# Nanobody variants against a DUF5618 domain-containing protein

The nanobody covers a mostly helical surface of its target, a DUF5618 domain-containing protein, where hydrophobic side chains lie among lysines and aspartates. Every structure and binding effect described here is computed rather than measured.

Target sequence: MGDFQKHIELAKEKLKATITAYDNKQSTVVGDLGTKVVEQLVEADAARNNIHFGDHQNRHEYSNKNFPPEVNKAMRNIWFAYGDLGYDGINGKRAKIVIDNLKIVIEFFEKRFGEKIYENP

Starting nanobody: QLQLVESGGGLVQAGGSMRLSCAASGTISKMNMGWHRQAPGKQRELVARINGRSTYYDDSVKGRFTISRDNTKNTVYLQMNSLKVEDTAVYYCAAGNTWVKNLEDEDLNYWGQGTQVTVSS

Computed backbone of the complex, before any changes:
């Protein structure tokens, strides 16, 4: 399995877990896994050009250069919900922000890659 | 920004039928679509929901109400048969993320302004 396909499979696995966590009201888990989904998809995109990241800063710079503003905004919203200013621990609003913005991100990468990432149960 | 506009409400005698329509300003095929209602002095409650091929009905309306969707017209319908006085309410169309199983109001992103249904005895 190539690096691209490896990242896609990890993204699919973590997305399923993120959605399950949302349905179970596990807001912190939604935040943790939701950011990992985004990371895997950015890594998948970069892997198509043999690019690998050593840190989050390089990943953010790659994303800003390569993806549309609405997708980058969705990614930032997920990051803010995960690391939230004014966060009070467990917060259903932040979990909803993650799940709704993940849908924007996933739909973009499904179109860009020509692959399904969300698999309806 | 998806906009939802309900129509088809009005006055009907108990035992009668009525069909509500919800016209959406954009694509609804990948949305969790539903009908909620709010009777005077009561909290808004879920009546019916359609998400892909899956439907859900509140126990009080099962067998009497049918939700359906026409994706080519971006329209959701609620067929209401054997209407009862207790069905009197403002009926709202709502839409949210298809990924989640939760049926709670907080999971819905878009709401219409409502249409009045009055069932007289």
């Amino acid at each position: 399995m190539g690096d691209f396909q490896k990242h896609i499979e990890l993204a699919k696995e973590k997305l399923k877990a993120t959605i399950t966590a949302y349905d179970n009201k596990q807001s912190t888990v939604v935040g943790d896994l939701g950011t990992k989904v985004v990371e895997q998809l950015v890594e998948a995109d970069a892997a198509r050009n043999n690019i690998h990241f050593g840190d989050h800063q390089n990943r953010h710079e790659y994303s800003n250069k390569n993806f549309p503003p609405e997708v980058n905004k969705a990614m930032r919203n997920i990051w803010f919900a995960y690391g939230d200013l004014g966060y009070d621990g467990i917060n259903g609003k932040r979990a909803k922000i993650v799940i709704d913005n993940l849908k924007i991100v996933i739909e973009f990468f499904e179109k860009r890659f020509g692959e399904k990432i969300y698999e309806n149960p | 920004q998806l906009q939802l506009v309900e129509s088809g409400g009005g006055l009907v005698q108990a035992g009668g039928s009525m069909r509500l329509s919800c016209a959406a300003s954009g694509t609804i095929s990948k949305m969790n679509m539903g009908w909620h209602r709010q009777a005077p002095g009561k909290q808004r409650e879920l009546v019916a929901r359609i998400n892909g091929r899956s439907t859900y009905y509140d126990d009080s309306v099962k067998g009497r109400f049918t939700i359906s969707r026409d994706n080519t017209k971006n329209t959701v319908y609620l067929q209401m048969n054997s209407l009862k006085v207790e069905d009197t309410a403002v009926y709202y169309c709502a839409a949210g993320n298809t990924w989640v199983k939760n049926l709670e109001d907080e999971d819905l992103n878009y709401w219409g302004q409502g249409t009045q249904v009055t069932v007289s005895s």

Numbering is sequential along each chain and follows no antibody scheme. Each variant is compared with the template, the best design up to that point.

## W99→V

Q: Binder W99, in CDR3, rests against target L15, I19, I99, L102, K103, I106 and Y118. Classify W99→V as affinity-enhancing, affinity-reducing or neutral.

A: Affinity-reducing, by prediction, so the template stays. The variant cannot be placed reliably on the target. Valine is hydrophobic but probably too small to span the patch that tryptophan covers.

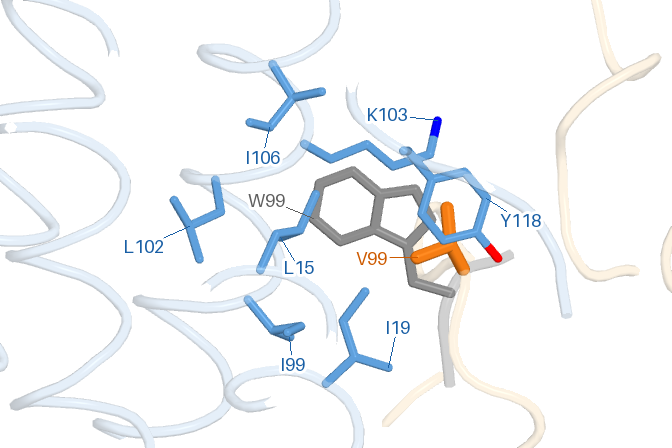
W99→V laid onto the template's pose, with the old side chain gray, the new one orange, and target L15, I19, I99, L102, K103, I106 and Y118 blue. Throughout, dashed lines are the polar contacts of just the one model drawn; only those that persist from model to model count as bonds in the text.

## N102→R

Q: Binder N102, in CDR3, only grazes target D23. Would N102→R help or hurt the interaction?

A: It is predicted to help, and this variant becomes the template. Arginine hydrogen-bonds to the backbone and side chain of target Y22 and lies against target Y22, D23 and K25. Its length likely brings this surface within reach, and its positive charge may suit the aspartate.

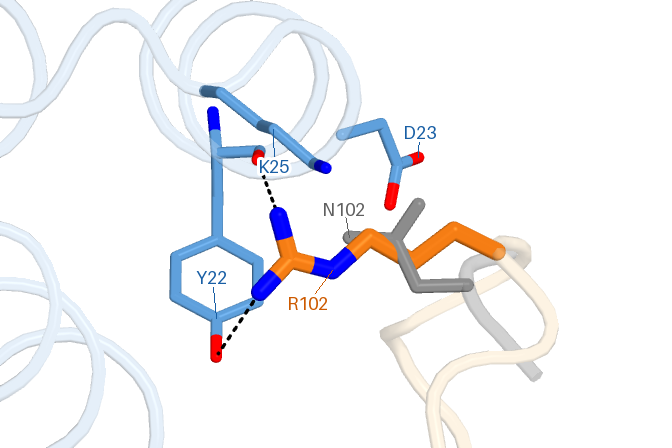
N102→R with target Y22, D23 and K25.

## D105→V

Q: Binder D105, in CDR3, has no lasting contact with the target. Is binding gained or reduced with D105→V?

A: Neither; predicted binding is about the same, and the template keeps aspartate. Valine makes no steady contact either. Elsewhere, binder V100 and K101 gain packing on target I99 and D23 respectively, while hydrogen bonds from binder N97 to the target I99 backbone and from binder R102 to the target Y22 side chain disappear. These changes may offset each other.

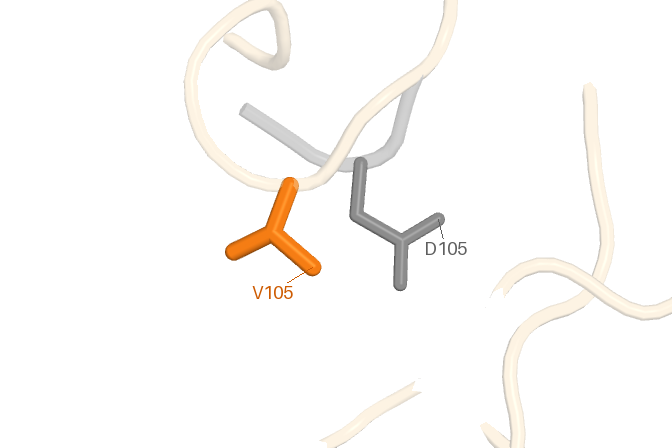
D105→V, with no target residue close enough to draw.

## N97→Y

Q: Binder N97, in CDR3, hydrogen-bonds to target D100 and the backbone of target I99. Does the N97→Y variant gain or lose affinity?

A: It loses a great deal of predicted affinity and is set aside. No dependable binding pose emerges. The bulky ring probably cannot fit where the short amide makes its hydrogen bonds.

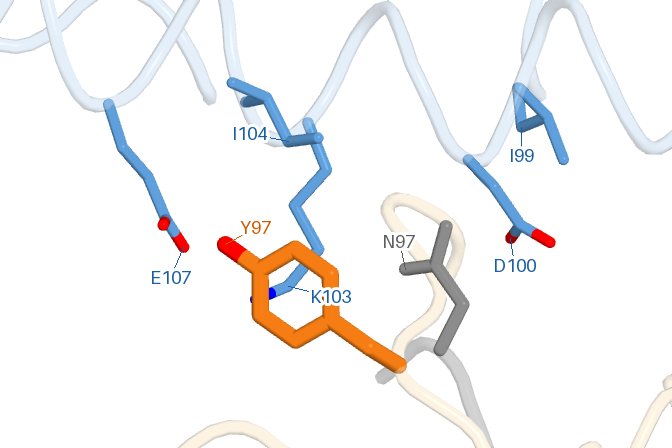
N97→Y laid onto the template's pose, with target I99, D100, K103, I104 and E107.

## R102→W

Q: Binder R102 hydrogen-bonds to target Y22 and lies along target Y22, D23 and K25. Is R102→W affinity-enhancing, affinity-reducing or neutral?

A: Strongly affinity-reducing in the prediction, so arginine stays. The variant's placement is uncertain. Size alone seems insufficient here: a rigid ring system may be unable to follow this polar surface as flexible arginine does.

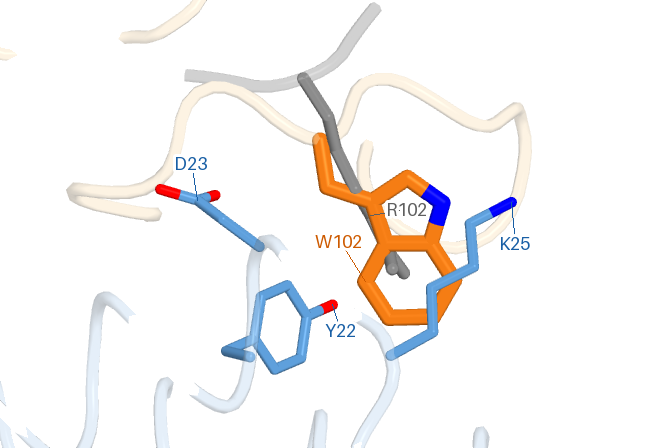
R102→W with target Y22, D23 and K25.

## N109→E

Q: Binder N109, in CDR3, hydrogen-bonds to target K96 and D100. Would N109→E help or hurt?

A: It is predicted to hurt badly and is dropped. No trustworthy pose is found. Glutamate could in principle pair with the lysine, but it is longer than asparagine and may be repelled by target D100.

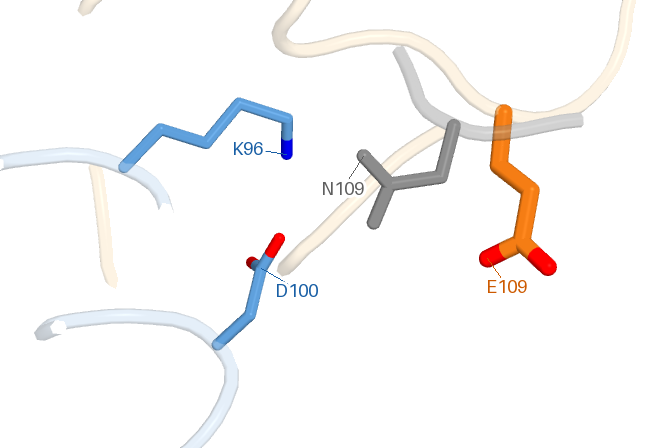
N109→E with target K96 and D100.

## K101→N

Q: Binder K101, in CDR3, touches target P121 and hydrogen-bonds through its own backbone to target D23. Is binding gained or reduced with K101→N?

A: Predicted binding is reduced, and lysine stays. The backbone bond survives, but the proline contact goes and the pose shifts. Binder N97 loses both hydrogen bonds, and binder W99 leaves target I99. Binder V100 now meets target I99, while binder E104 packs against target K96 and binder E106 forms a salt bridge with it. These gains apparently fail to compensate, suggesting that the long lysine helps keep CDR3 in position.

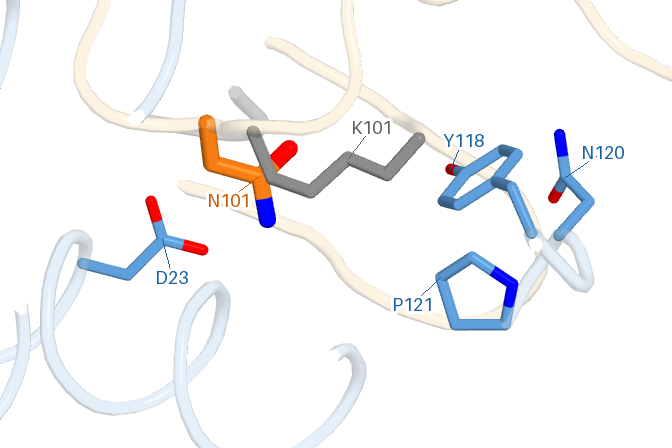
K101→N with target D23, Y118, N120 and P121.

## W99→D

Q: Binder W99 covers the patch around target L15, I19 and I99. Tell me whether the W99→D variant gains or loses affinity.

A: Its computed affinity falls steeply, and the template is unchanged. The binder has no well-defined position. Aspartate gives up the broad nonpolar face, and burying its charge among hydrophobic residues is probably costly.

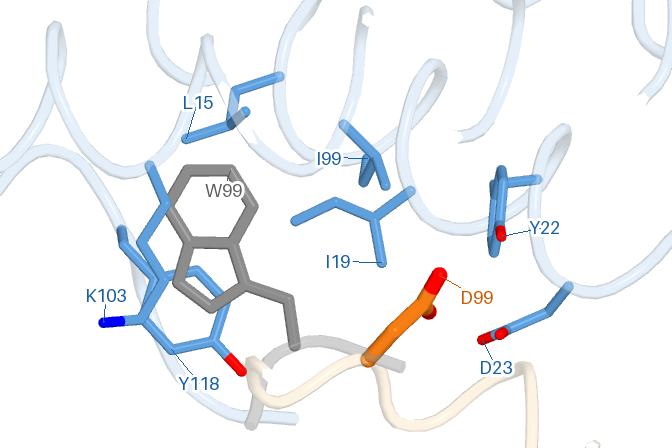
W99→D laid onto the template's pose, with target L15, I19, Y22, D23, I99, K103 and Y118.

## N97→H

Q: Binder N97 links to target D100 and the target I99 backbone. Classify N97→H as affinity-enhancing, affinity-reducing or neutral.

A: Strongly affinity-reducing, as modelled, so asparagine stays. The bound arrangement is unresolved. Histidine can form hydrogen bonds, but its larger ring likely presents them in an unsuitable geometry.

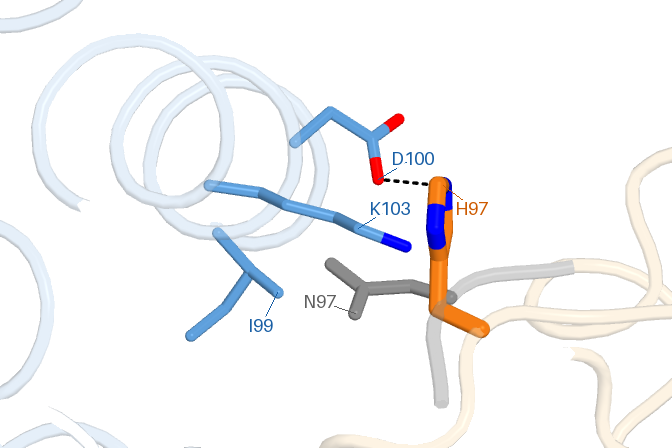
N97→H with target I99, D100 and K103.

## E104→D

Q: Binder E104, in CDR3, forms a salt bridge with target K25. Would E104→D help or hurt the interaction?

A: Neither, really; predicted binding is about level, and the template keeps glutamate. Aspartate makes the same salt bridge, perhaps because the flexible lysine accommodates a shorter partner.

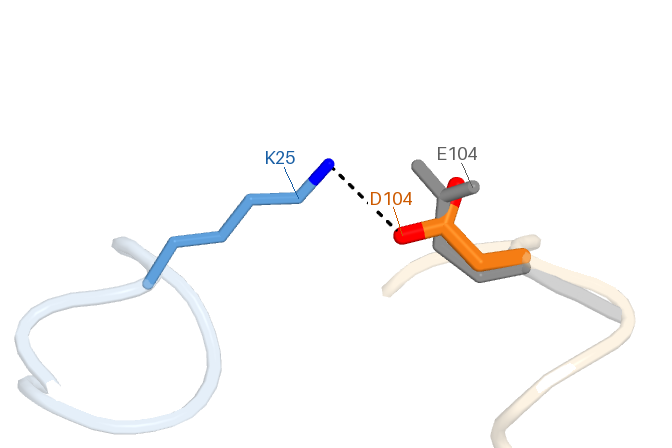
E104→D with target K25.

## M31→Y

Q: Binder M31, in CDR1, makes no consistent contact with the target. Is binding gained or reduced with M31→Y?

A: Gained, by prediction, and the replacement joins N102→R in the template. Tyrosine has no steady contact either. The binder K30 backbone gains a hydrogen bond to target K103 and binder K101 settles against target D23, while binder R102 loses its bond to the target Y22 side chain. The benefit may be indirect, through loop shape.

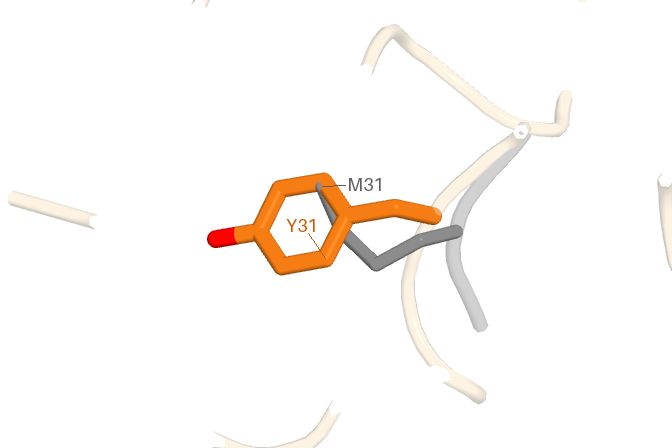
M31→Y, with no target residue near enough to show.

## N97→D

Q: The amide of binder N97 bonds to the target I99 backbone and target D100. Does the N97→D variant gain or lose affinity?

A: It loses heavily in predicted affinity and is not kept. No reliable pose remains. Aspartate nearly matches asparagine in shape, so the likely causes are the missing hydrogen-bond donor and a negative charge beside target D100.

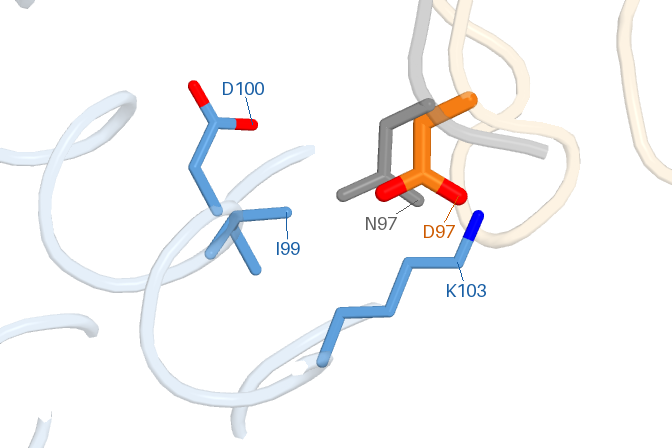
N97→D with target I99, D100 and K103.

## L108→V

Q: Binder L108, in CDR3, just brushes target K96. Is L108→V affinity-enhancing, affinity-reducing or neutral?

A: Affinity-enhancing in the prediction, and it enters the template alongside M31→Y/N102→R. Valine also touches target K96 only lightly, and the bond from the binder K30 backbone to target K103 is lost. The contacts do not explain the improvement.

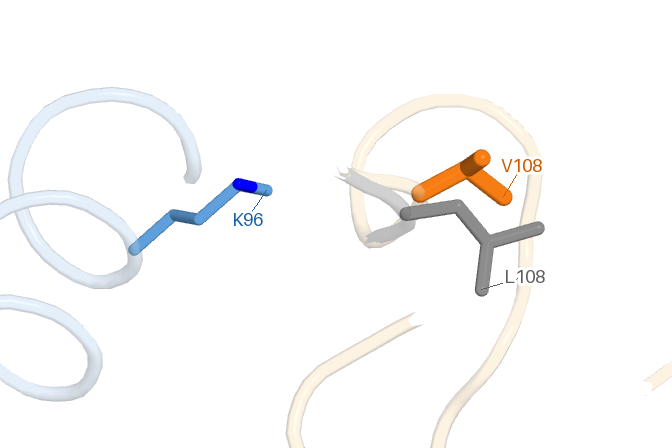
L108→V with target K96.

## W99→Q

Q: Binder W99 still lies across the hydrophobic patch and against target K103 and Y118. Would W99→Q help or hurt?

A: It is expected to hurt greatly, so tryptophan stays. The variant finds no convincing placement. Glutamine is uncharged, yet its narrow, polar side chain is probably a poor substitute for a wide aromatic surface.

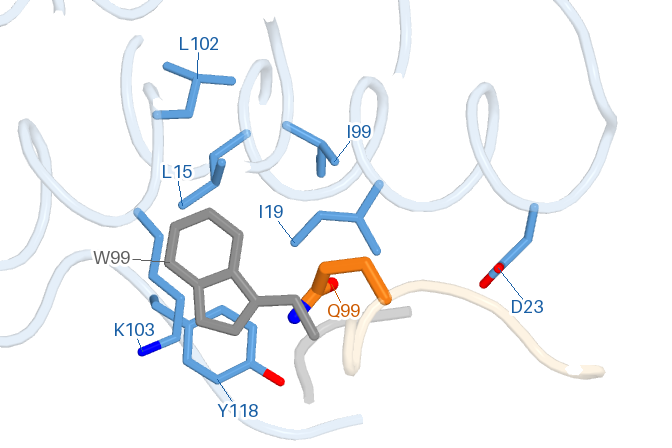
W99→Q laid onto the template's pose, with target L15, I19, D23, I99, L102, K103 and Y118.

## N109→H

Q: In this template, binder N109 hydrogen-bonds to target K96. Is binding gained or reduced with N109→H?

A: Modelled binding is sharply reduced, and asparagine stays. Histidine only skims target K96 and D100. Binder N97 loses its bond to the target I99 backbone, and binder V100 and R102 lose packing on target I99 and Y22 respectively. A salt bridge from binder E104 to target K25 appears, as does a bond from the binder V108 backbone to target K96. The ring seems to unsettle contacts well beyond its own position.

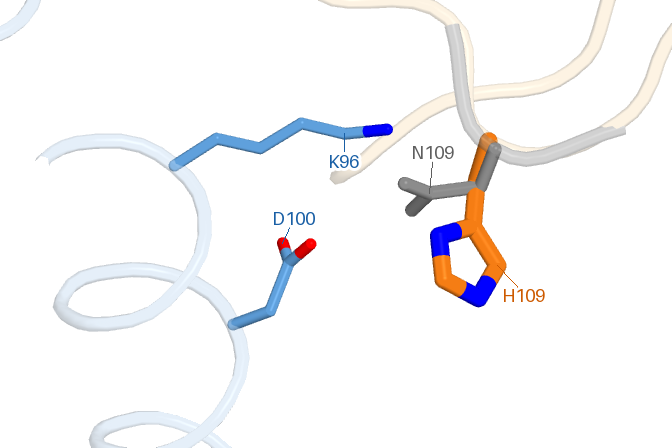
N109→H with target K96 and D100.

## N97→V

Q: Binder N97 retains its hydrogen bonds to target D100 and the target I99 backbone. Tell me whether the N97→V variant gains or loses affinity.

A: It loses predicted affinity and is left behind. Valine packs against target I99 and K103 but cannot make either bond, and binder W99 loses contact with target I99. New hydrogen bonds join the binder D107 backbone to target K96 and binder N109 to target D100. Being small and uncharged may explain why valine costs less than tyrosine, histidine or aspartate.

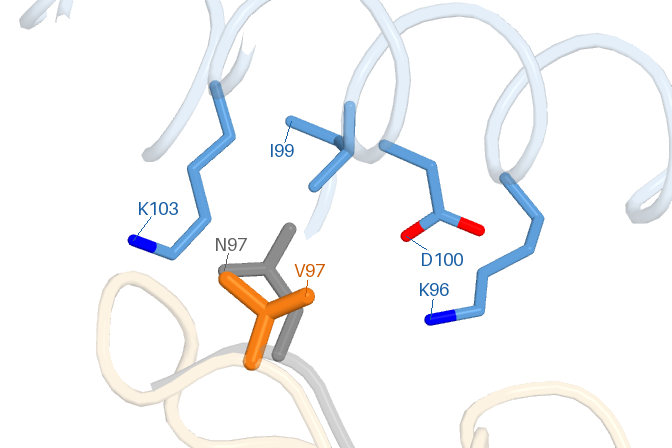
N97→V with target K96, I99, D100 and K103.

## W99→V on the M31→Y/N102→R/L108→V template

Q: Binder W99 touches target L15, I19, I99, L102, K103, I106 and Y118, as it does in the starting design. Classify W99→V in this setting as affinity-enhancing, affinity-reducing or neutral.

A: Strongly affinity-reducing, by prediction, and the template stands. Valine reaches only target Y118. Binder N97 gains packing on target I99 and K103, and the binder K30 backbone bonds to target K103, but these contacts apparently cannot replace the tryptophan's coverage.

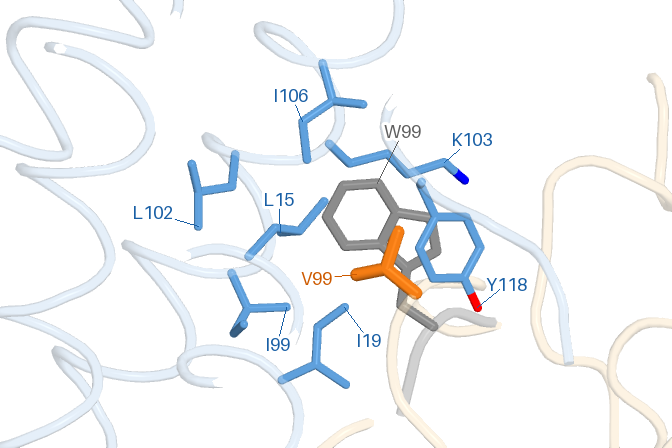
W99→V with target L15, I19, I99, L102, K103, I106 and Y118.

## M31→Y/N102→R/L108→V

The best design of the series carries these three replacements and is predicted to bind far better than the starting nanobody, with a confidently modelled interface.

Final nanobody: QLQLVESGGGLVQAGGSMRLSCAASGTISKYNMGWHRQAPGKQRELVARINGRSTYYDDSVKGRFTISRDNTKNTVYLQMNSLKVEDTAVYYCAAGNTWVKRLEDEDVNYWGQGTQVTVSS

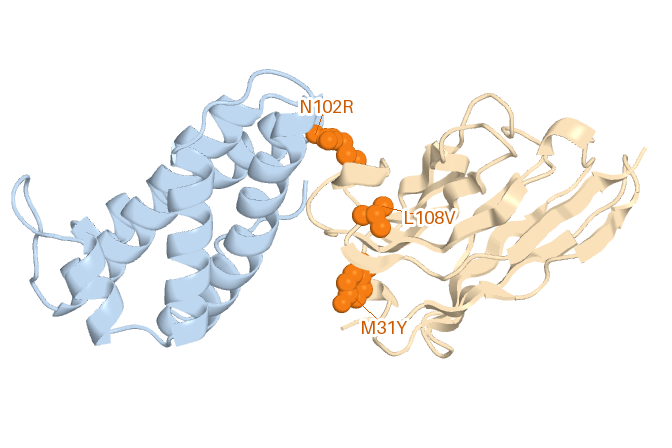
The whole final complex, with the target pale blue, the binder pale orange and the side chains that differ from the start as orange spheres.

## What this target wants from a binder

The predictions favor an interface carried by CDR3, with tryptophan at binder position 99 spread across the target's hydrophobic patch. Binder V100 adds packing on target Y22 and I99, and binder D107 hydrogen-bonds to target Y22. Short, neutral amides are favored at binder positions 97 and 109, the first bonding to target D100 and the I99 backbone, the second to target K96.

Near target Y22, D23 and K25, the predictions prefer long, flexible, positive side chains: lysine at binder position 101 and arginine at 102. Binder Y31 and V108 are also favored despite little direct contact, while E104→D and D105→V make little difference.

To preserve predicted binding, avoid small or polar side chains at binder position 99, rings or negative charges at 97 and 109, valine at 97, asparagine at 101 and tryptophan at 102.